A tryptophan on one of the target's strands was the landmark of this site, offering a broad aromatic face to a helix of the 63-residue minibinder. The target was a BFN domain-containing protein from Bacteria candidate phyla.

Target sequence: MLEVFVNAVIEDQQWHTYVVLLKEKFGERTLPIWIGESEAMAIALTLEGVSPKRPLTHDLLKSVLDAFQAKVSKIGIVDLKDETYYAKIFVEVDSKVYAIDARPSDSIALALRTRSTIWVQDRIMNQNGIVLQGDKTIDELKRRLRNTKPESFGEVDFGK

Starting binder: MEIIIDVERDEDGAATITVSADGIMTEEDIERAGDILAARLPKPQARPAKILFKEYLRELNRQ

Computed backbone of the complex, before any changes:
């Protein structure tokens, strides 16, 4: 698995949808994952260092784990089936490790609250990771593309 | 206004997206560019990538 960190949570205001951005710790790829609004808020508040007046659901979950002396060692995004990502929370209790099935959003929110590491299976990042980059000018990009045959690369597209 | 979008995919399916624009993009320009990108990507990747890409374009406007 590849270690990642939460780079940001972004909202598409048109559709009221939320995406968490998981960026490689030692790389340039980003994995964007759709999440629900409440989970997005939980993640965003933790990224900003905001402590709400009442505990959120993930704060309650952390408190329950603490009460049973259960340590979250890491979480992993481990599978993609039918456009749905699957996660596991790895919990250590009395020197035994348990892998608990969970949604990516809940696993990420818990990892941030417990300061646990976040991991993504190599094949998931390899197949679904994105590298975004900008060029300084249109002319520089056109010059680079002129030297590259379309059949040797992905699609070349021009917009207005 | 001209926006150039280059999408390269490796053998595993990962996408490298390169973009340049010759001015400040409106929200309508950004939405259209996002649709163009999404059409170049497979279904599981397309919609989350569009959202990420639109935010990246807004950041480019601020530079």

The binder's second strand paired with the target around V131 and Q133, while its second helix lay across target I10, V19, P32, W34 and L132. All structures and outcomes here were computed, and none was checked at the bench. Each mutant was compared with the template, meaning the best design up to that point.

## Mutant 1: I5Y/A15S

I5Y/A15S left the design a weaker predicted binder and was dropped. Binder I5 had only grazed target V156, while A15 had made backbone hydrogen bonds to target G129 and V131. The mutant could not be placed reliably, so the contacts gave no way to blame either mutation.

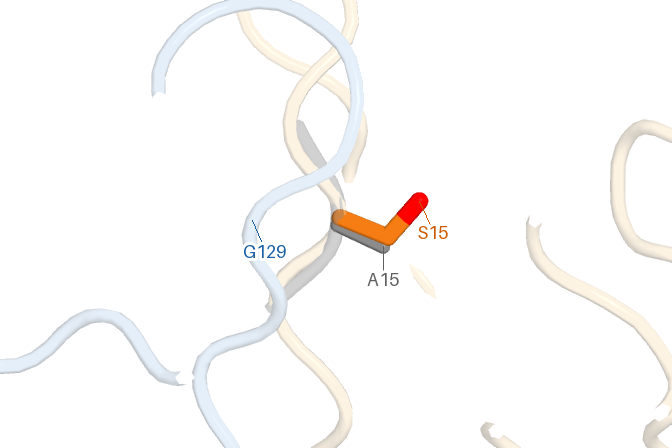
A15S near target G129, with the old side chain gray, the new one orange and the target blue. Each close-up shows one of several predicted models, with close polar atoms joined by dashes; a bond that most other predictions lack is treated as absent in the text.

## Mutant 2: L52M

The computed verdict on L52M was beneficial, and it became the template. On the second helix, leucine had rested against target L21 and L132. Methionine kept both and also reached T30, P32 and I130, suggesting that its longer, flexible side chain filled this largely hydrophobic patch better.

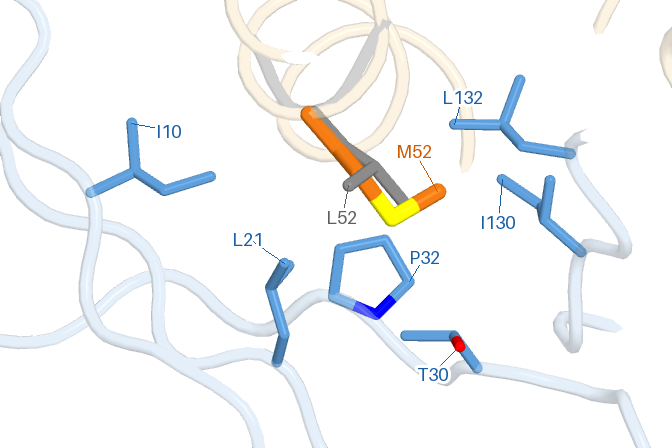
L52M among target I10, L21, T30, P32, I130 and L132.

## Mutant 3: A14I/S20R

In predicted binding, A14I/S20R was a large step backward from the template. On the second strand, position 14 traded a backbone hydrogen bond to target N126 for contact with target R29. Arginine at 20 lay against target D135 and L141, but lacked serine's hydrogen bonds to the T137 and I138 backbone. Binder A15 also lost its bond to target G129, so the added bulk may have disturbed strand pairing.

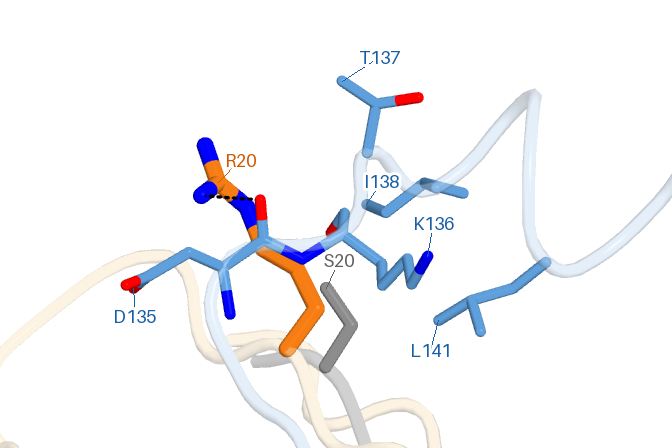
S20R with target D135, K136, T137, I138 and L141.

## Mutant 4: E31D/F53H

Per the model, E31D/F53H probably impaired recognition severely. Binder E31, on the first helix, had scarcely met target Q14, whereas F53 had leaned on target L132. A more polar ring might suit that leucine poorly, but the mutations came together and yielded no dependable pose.

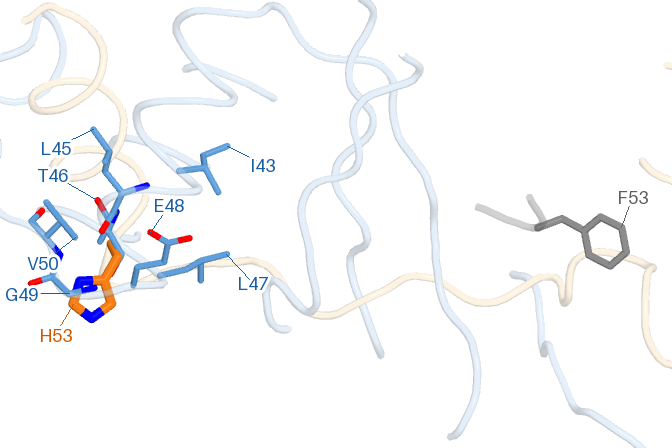
F53H laid onto the template's pose, with target I43 and L45 through V50.

## Mutant 5: R47K/M52V

R47K/M52V made a far weaker predicted binder. Binder R47 had lain against target W34, and M52 had covered the patch around target L21. Lysine lacks arginine's flat guanidinium group and valine lacks methionine's reach, though without a trustworthy pose either explanation remained a guess.

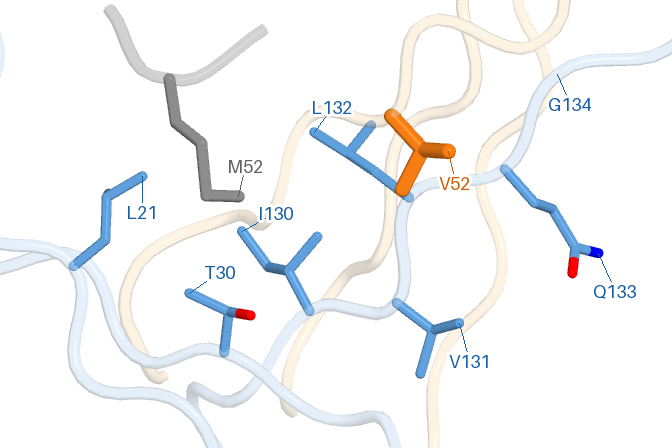
M52V laid onto the template's pose, with target L21, T30 and I130 through G134.

## Mutant 6: D12N/P44R

D12N/P44R came out beneficial in the prediction, and both mutations were kept. In a binder loop, asparagine settled against target N126, which aspartate had only brushed. On the second helix, arginine gave up proline's contact with target L80, kept E83 and hydrogen-bonded to N128. Binder I5 also gained a backbone bond to target G154, and binder E8 a salt bridge to target K149. The credit could not be divided from this mutant alone.

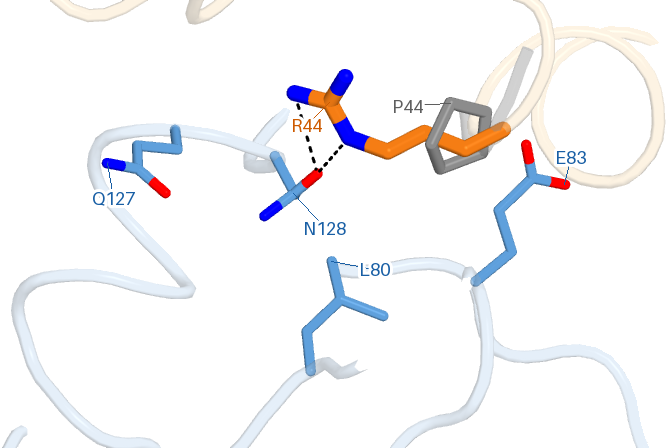
P44R with target L80, E83, Q127 and N128.

## Mutant 7: A21V

For modelled binding, A21V was neither a gain nor a loss, so the template stayed. Both side chains merely skimmed target I138 from the second strand.

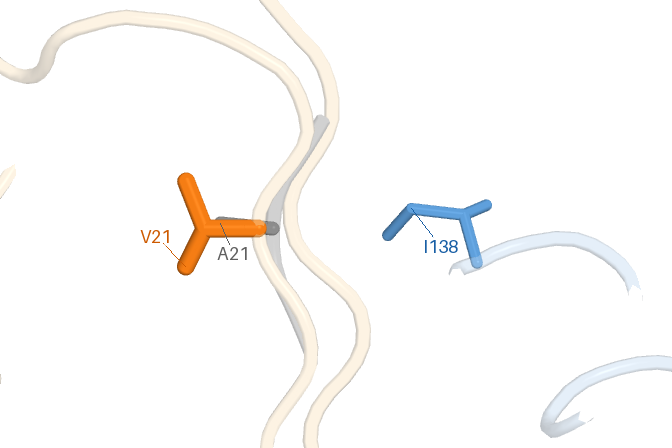
A21V beside target I138.

## Mutant 8: A14G/A21V/L37V

According to the model, A14G/A21V/L37V probably enhanced recognition, and all three were carried forward. Glycine restored the backbone hydrogen bond to target N126, which had lapsed in the template, perhaps by letting the strand flex. Binder V21 still hardly reached target I138, and position 37 had no consistent target contact before or after. Glycine was a plausible but unisolated contributor, and the gain came despite binder M1 and I3 losing backbone bonds to the target.

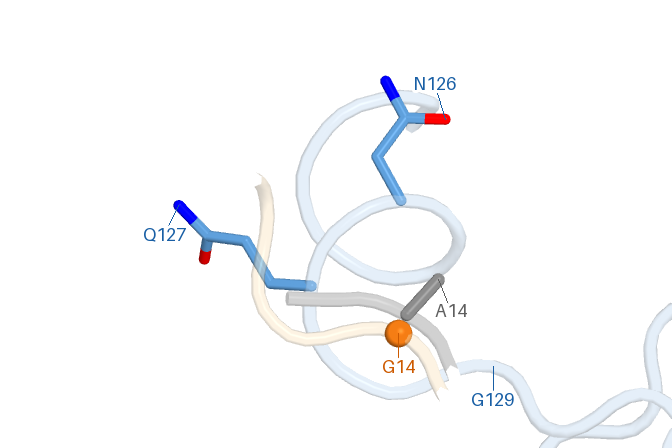
A14G with target N126, Q127 and G129.

## Mutant 9: I17F

I17F left the design a much weaker binder in the prediction. Like isoleucine, phenylalanine sat against target I130 and L132 and made backbone bonds to V131 and Q133. The contacts did not explain the drop, though the larger ring may have crowded its neighbours.

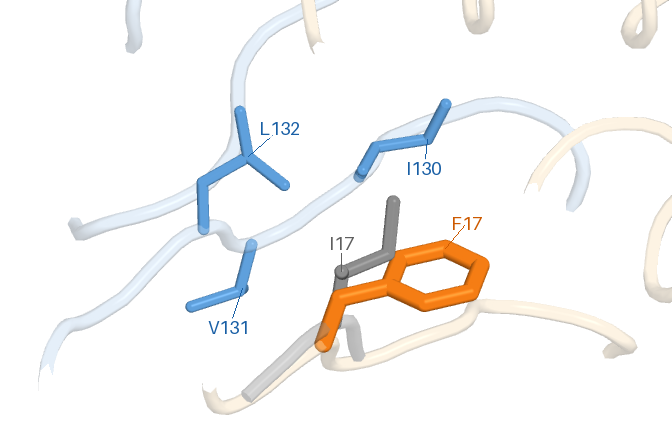
I17F with target I130, V131 and L132.

## Mutant 10: Q45H/I51K

The predicted verdict on Q45H/I51K was strongly detrimental. On the second helix, lysine formed a salt bridge with target D12 but lost isoleucine's contact with I10. Histidine shifted a hydrogen bond from the backbone of target Q127 to that of N128, and touched P32. Placing a charge beside target V19 and W34 may have cost more than the salt bridge repaid, although histidine could have shared the blame.

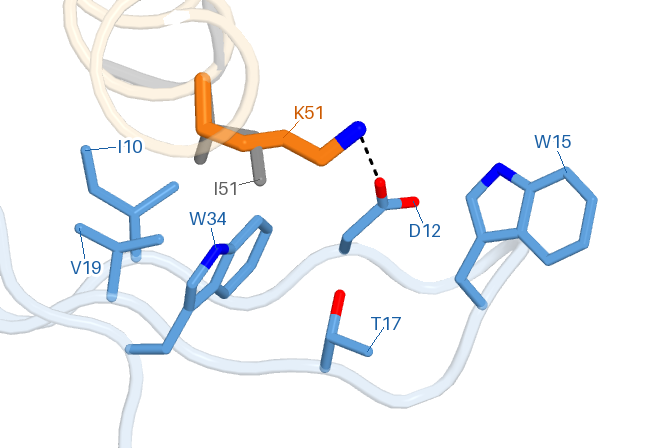
I51K with target I10, D12, W15, T17, V19 and W34.

## Mutant 11: E2V/A15Q/T18Y

In computed binding, E2V/A15Q/T18Y was a step backward. Valine on the first strand lost glutamate's salt bridge to target K142 and most of its packing. Binder Q15 preserved the backbone pairing, while Y18 reached target R144 but lacked threonine's hydrogen bond to Q133. Either lost polar contact could have mattered.

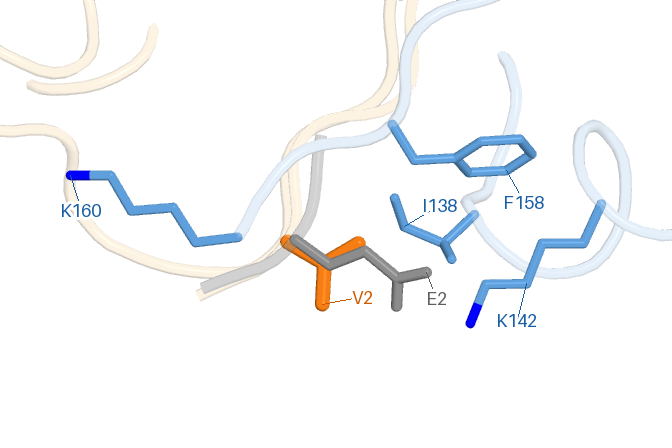
E2V with target I138, K142, F158 and K160.

## Mutant 12: S20E/P48I

Per the model, S20E/P48I probably improved recognition, and it became the template. Isoleucine retained proline's contacts with target V19, P32 and W34 and added I33. Glutamate lost serine's hydrogen bonds to the backbone of target K136 and T137, while binder V21 gained a backbone bond to target D135. Replacing a helical proline with a larger hydrophobic residue seemed the likelier benefit, but was not tried alone.

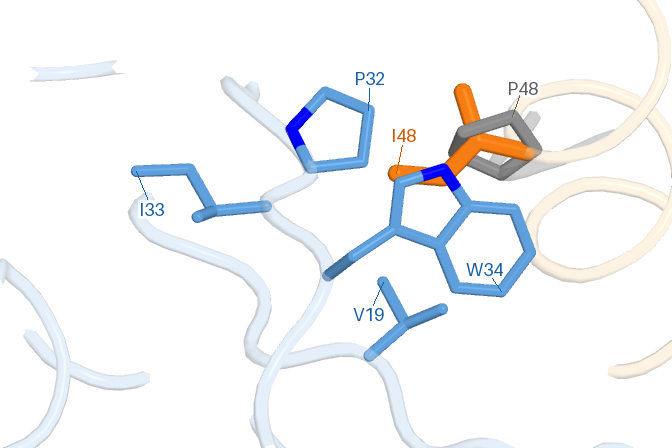
P48I with target V19, P32, I33 and W34.

## Mutant 13: E2W/M52L

E2W/M52L produced a far weaker modelled binder. Neither residue at binder position 2 held a lasting target contact, while returning to leucine at 52 gave up target T30 and P32. That fitted the earlier L52M result, although a penalty from tryptophan could not be excluded.

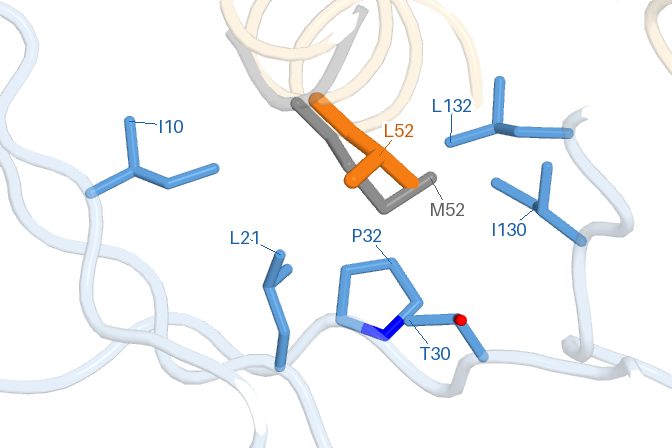
M52L among target I10, L21, T30, P32, I130 and L132.

## Mutant 14: D29E/R44K

The model judged D29E/R44K inconsequential, and it was not kept. Lysine exchanged arginine's hydrogen bond to target N128 for contact with E83, possibly an even trade. Binder position 29 lost only a glancing touch on target F158.

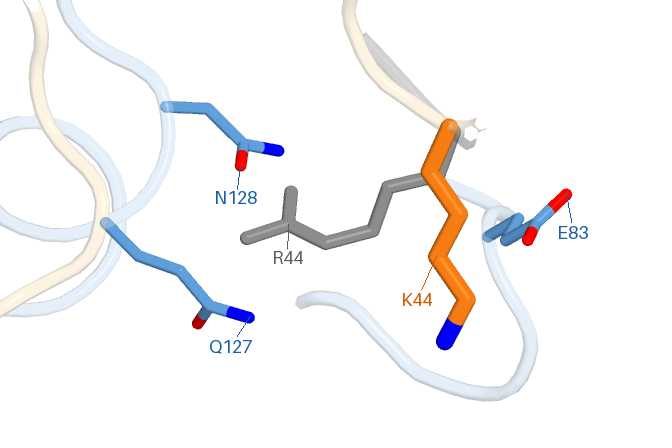
R44K with target E83, Q127 and N128.

## Mutant 15: N12S/Q63N

N12S/Q63N neither raised nor lowered predicted binding, so the template stood. Both polar loop swaps preserved what was there: serine still met target N126, and the binder's last residue stayed at the fringe of target K136.

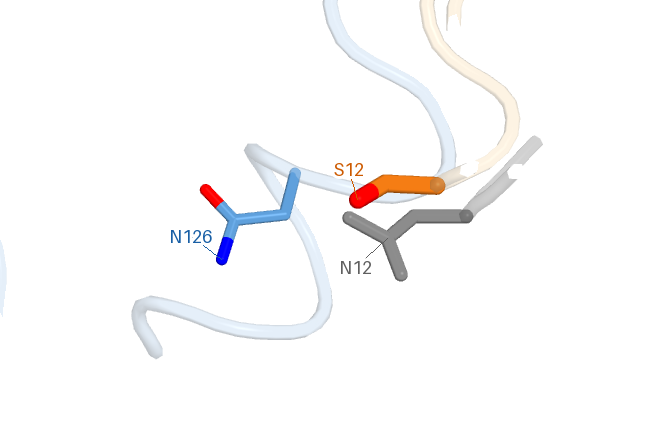
N12S beside target N126.

## Mutant 16: N12D/V21P

By the model's account, N12D/V21P probably left recognition intact, and it was not adopted. Aspartate kept the contact with target N126. Proline has no backbone NH to donate, and binder positions 19 and 21 both lost their bonds to target D135, suggesting that this end of the pairing was dispensable.

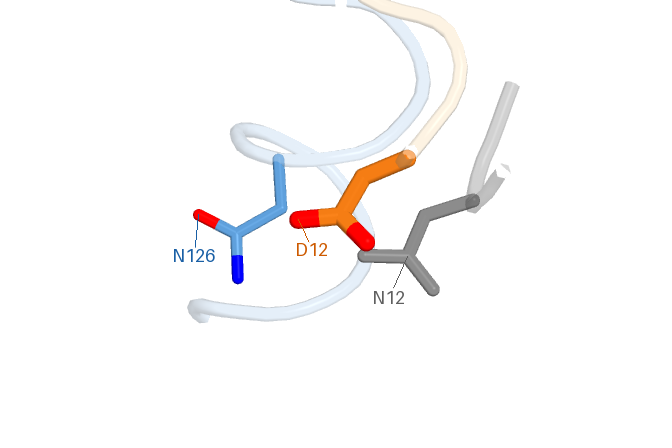
N12D beside target N126.

## Mutant 17: E2D/D29S

E2D/D29S left an equally good predicted binder and did not replace the template. Aspartate made a salt bridge with target K142 but sat near the acidic E155 and D157, so attraction and repulsion may have cancelled. Serine gained contact with target F158 as binder R32 lost it.

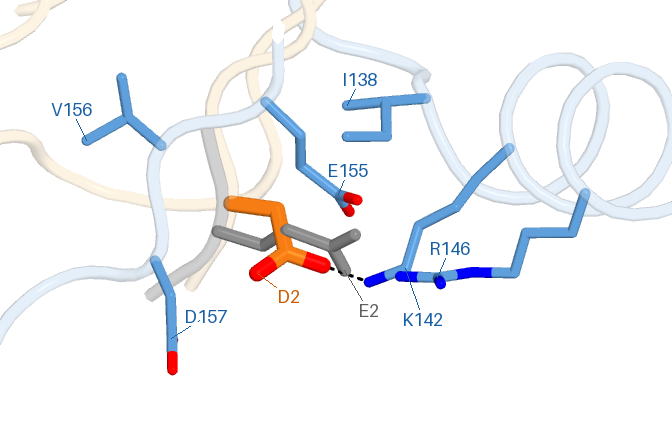
E2D with target I138, K142, R146, E155, V156 and D157.

## The resulting design

The best design was mutant 12, carrying D12N/A14G/S20E/A21V/L37V/P44R/P48I/L52M, and it was predicted to bind far better than the start.

Final binder: MEIIIDVERDENGGATITVEVDGIMTEEDIERAGDIVAARLPKRQARIAKIMFKEYLRELNRQ

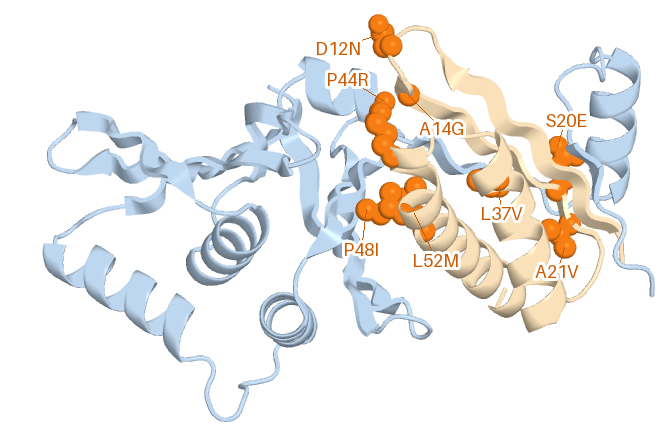
The final complex, with the target pale blue, the binder pale orange and side chains that differ from the start as orange spheres.

## What this target wanted

The predictions favored a paired strand beside a hydrophobic helix face. On the helix, that meant flexible M52 reaching target T30 and P32, aliphatic I48 and I51 over target V19 and W34, and R47 against the same tryptophan. On the strand, they favored backbone bonds from binder positions 14, 15 and 17, with small residues at 14 and 15, isoleucine at 17, and T18 hydrogen-bonding to target Q133. Binder positions 12, 21, 29, 44 and 63 tolerated some variation.

The clearest thing to avoid was phenylalanine at binder position 17. Shorter side chains at 52, lysine at 51, histidine at 53 and the bulky I14/R20 pair were also disfavored, though mostly on evidence from combined mutations. A new salt bridge did not guarantee better predicted binding.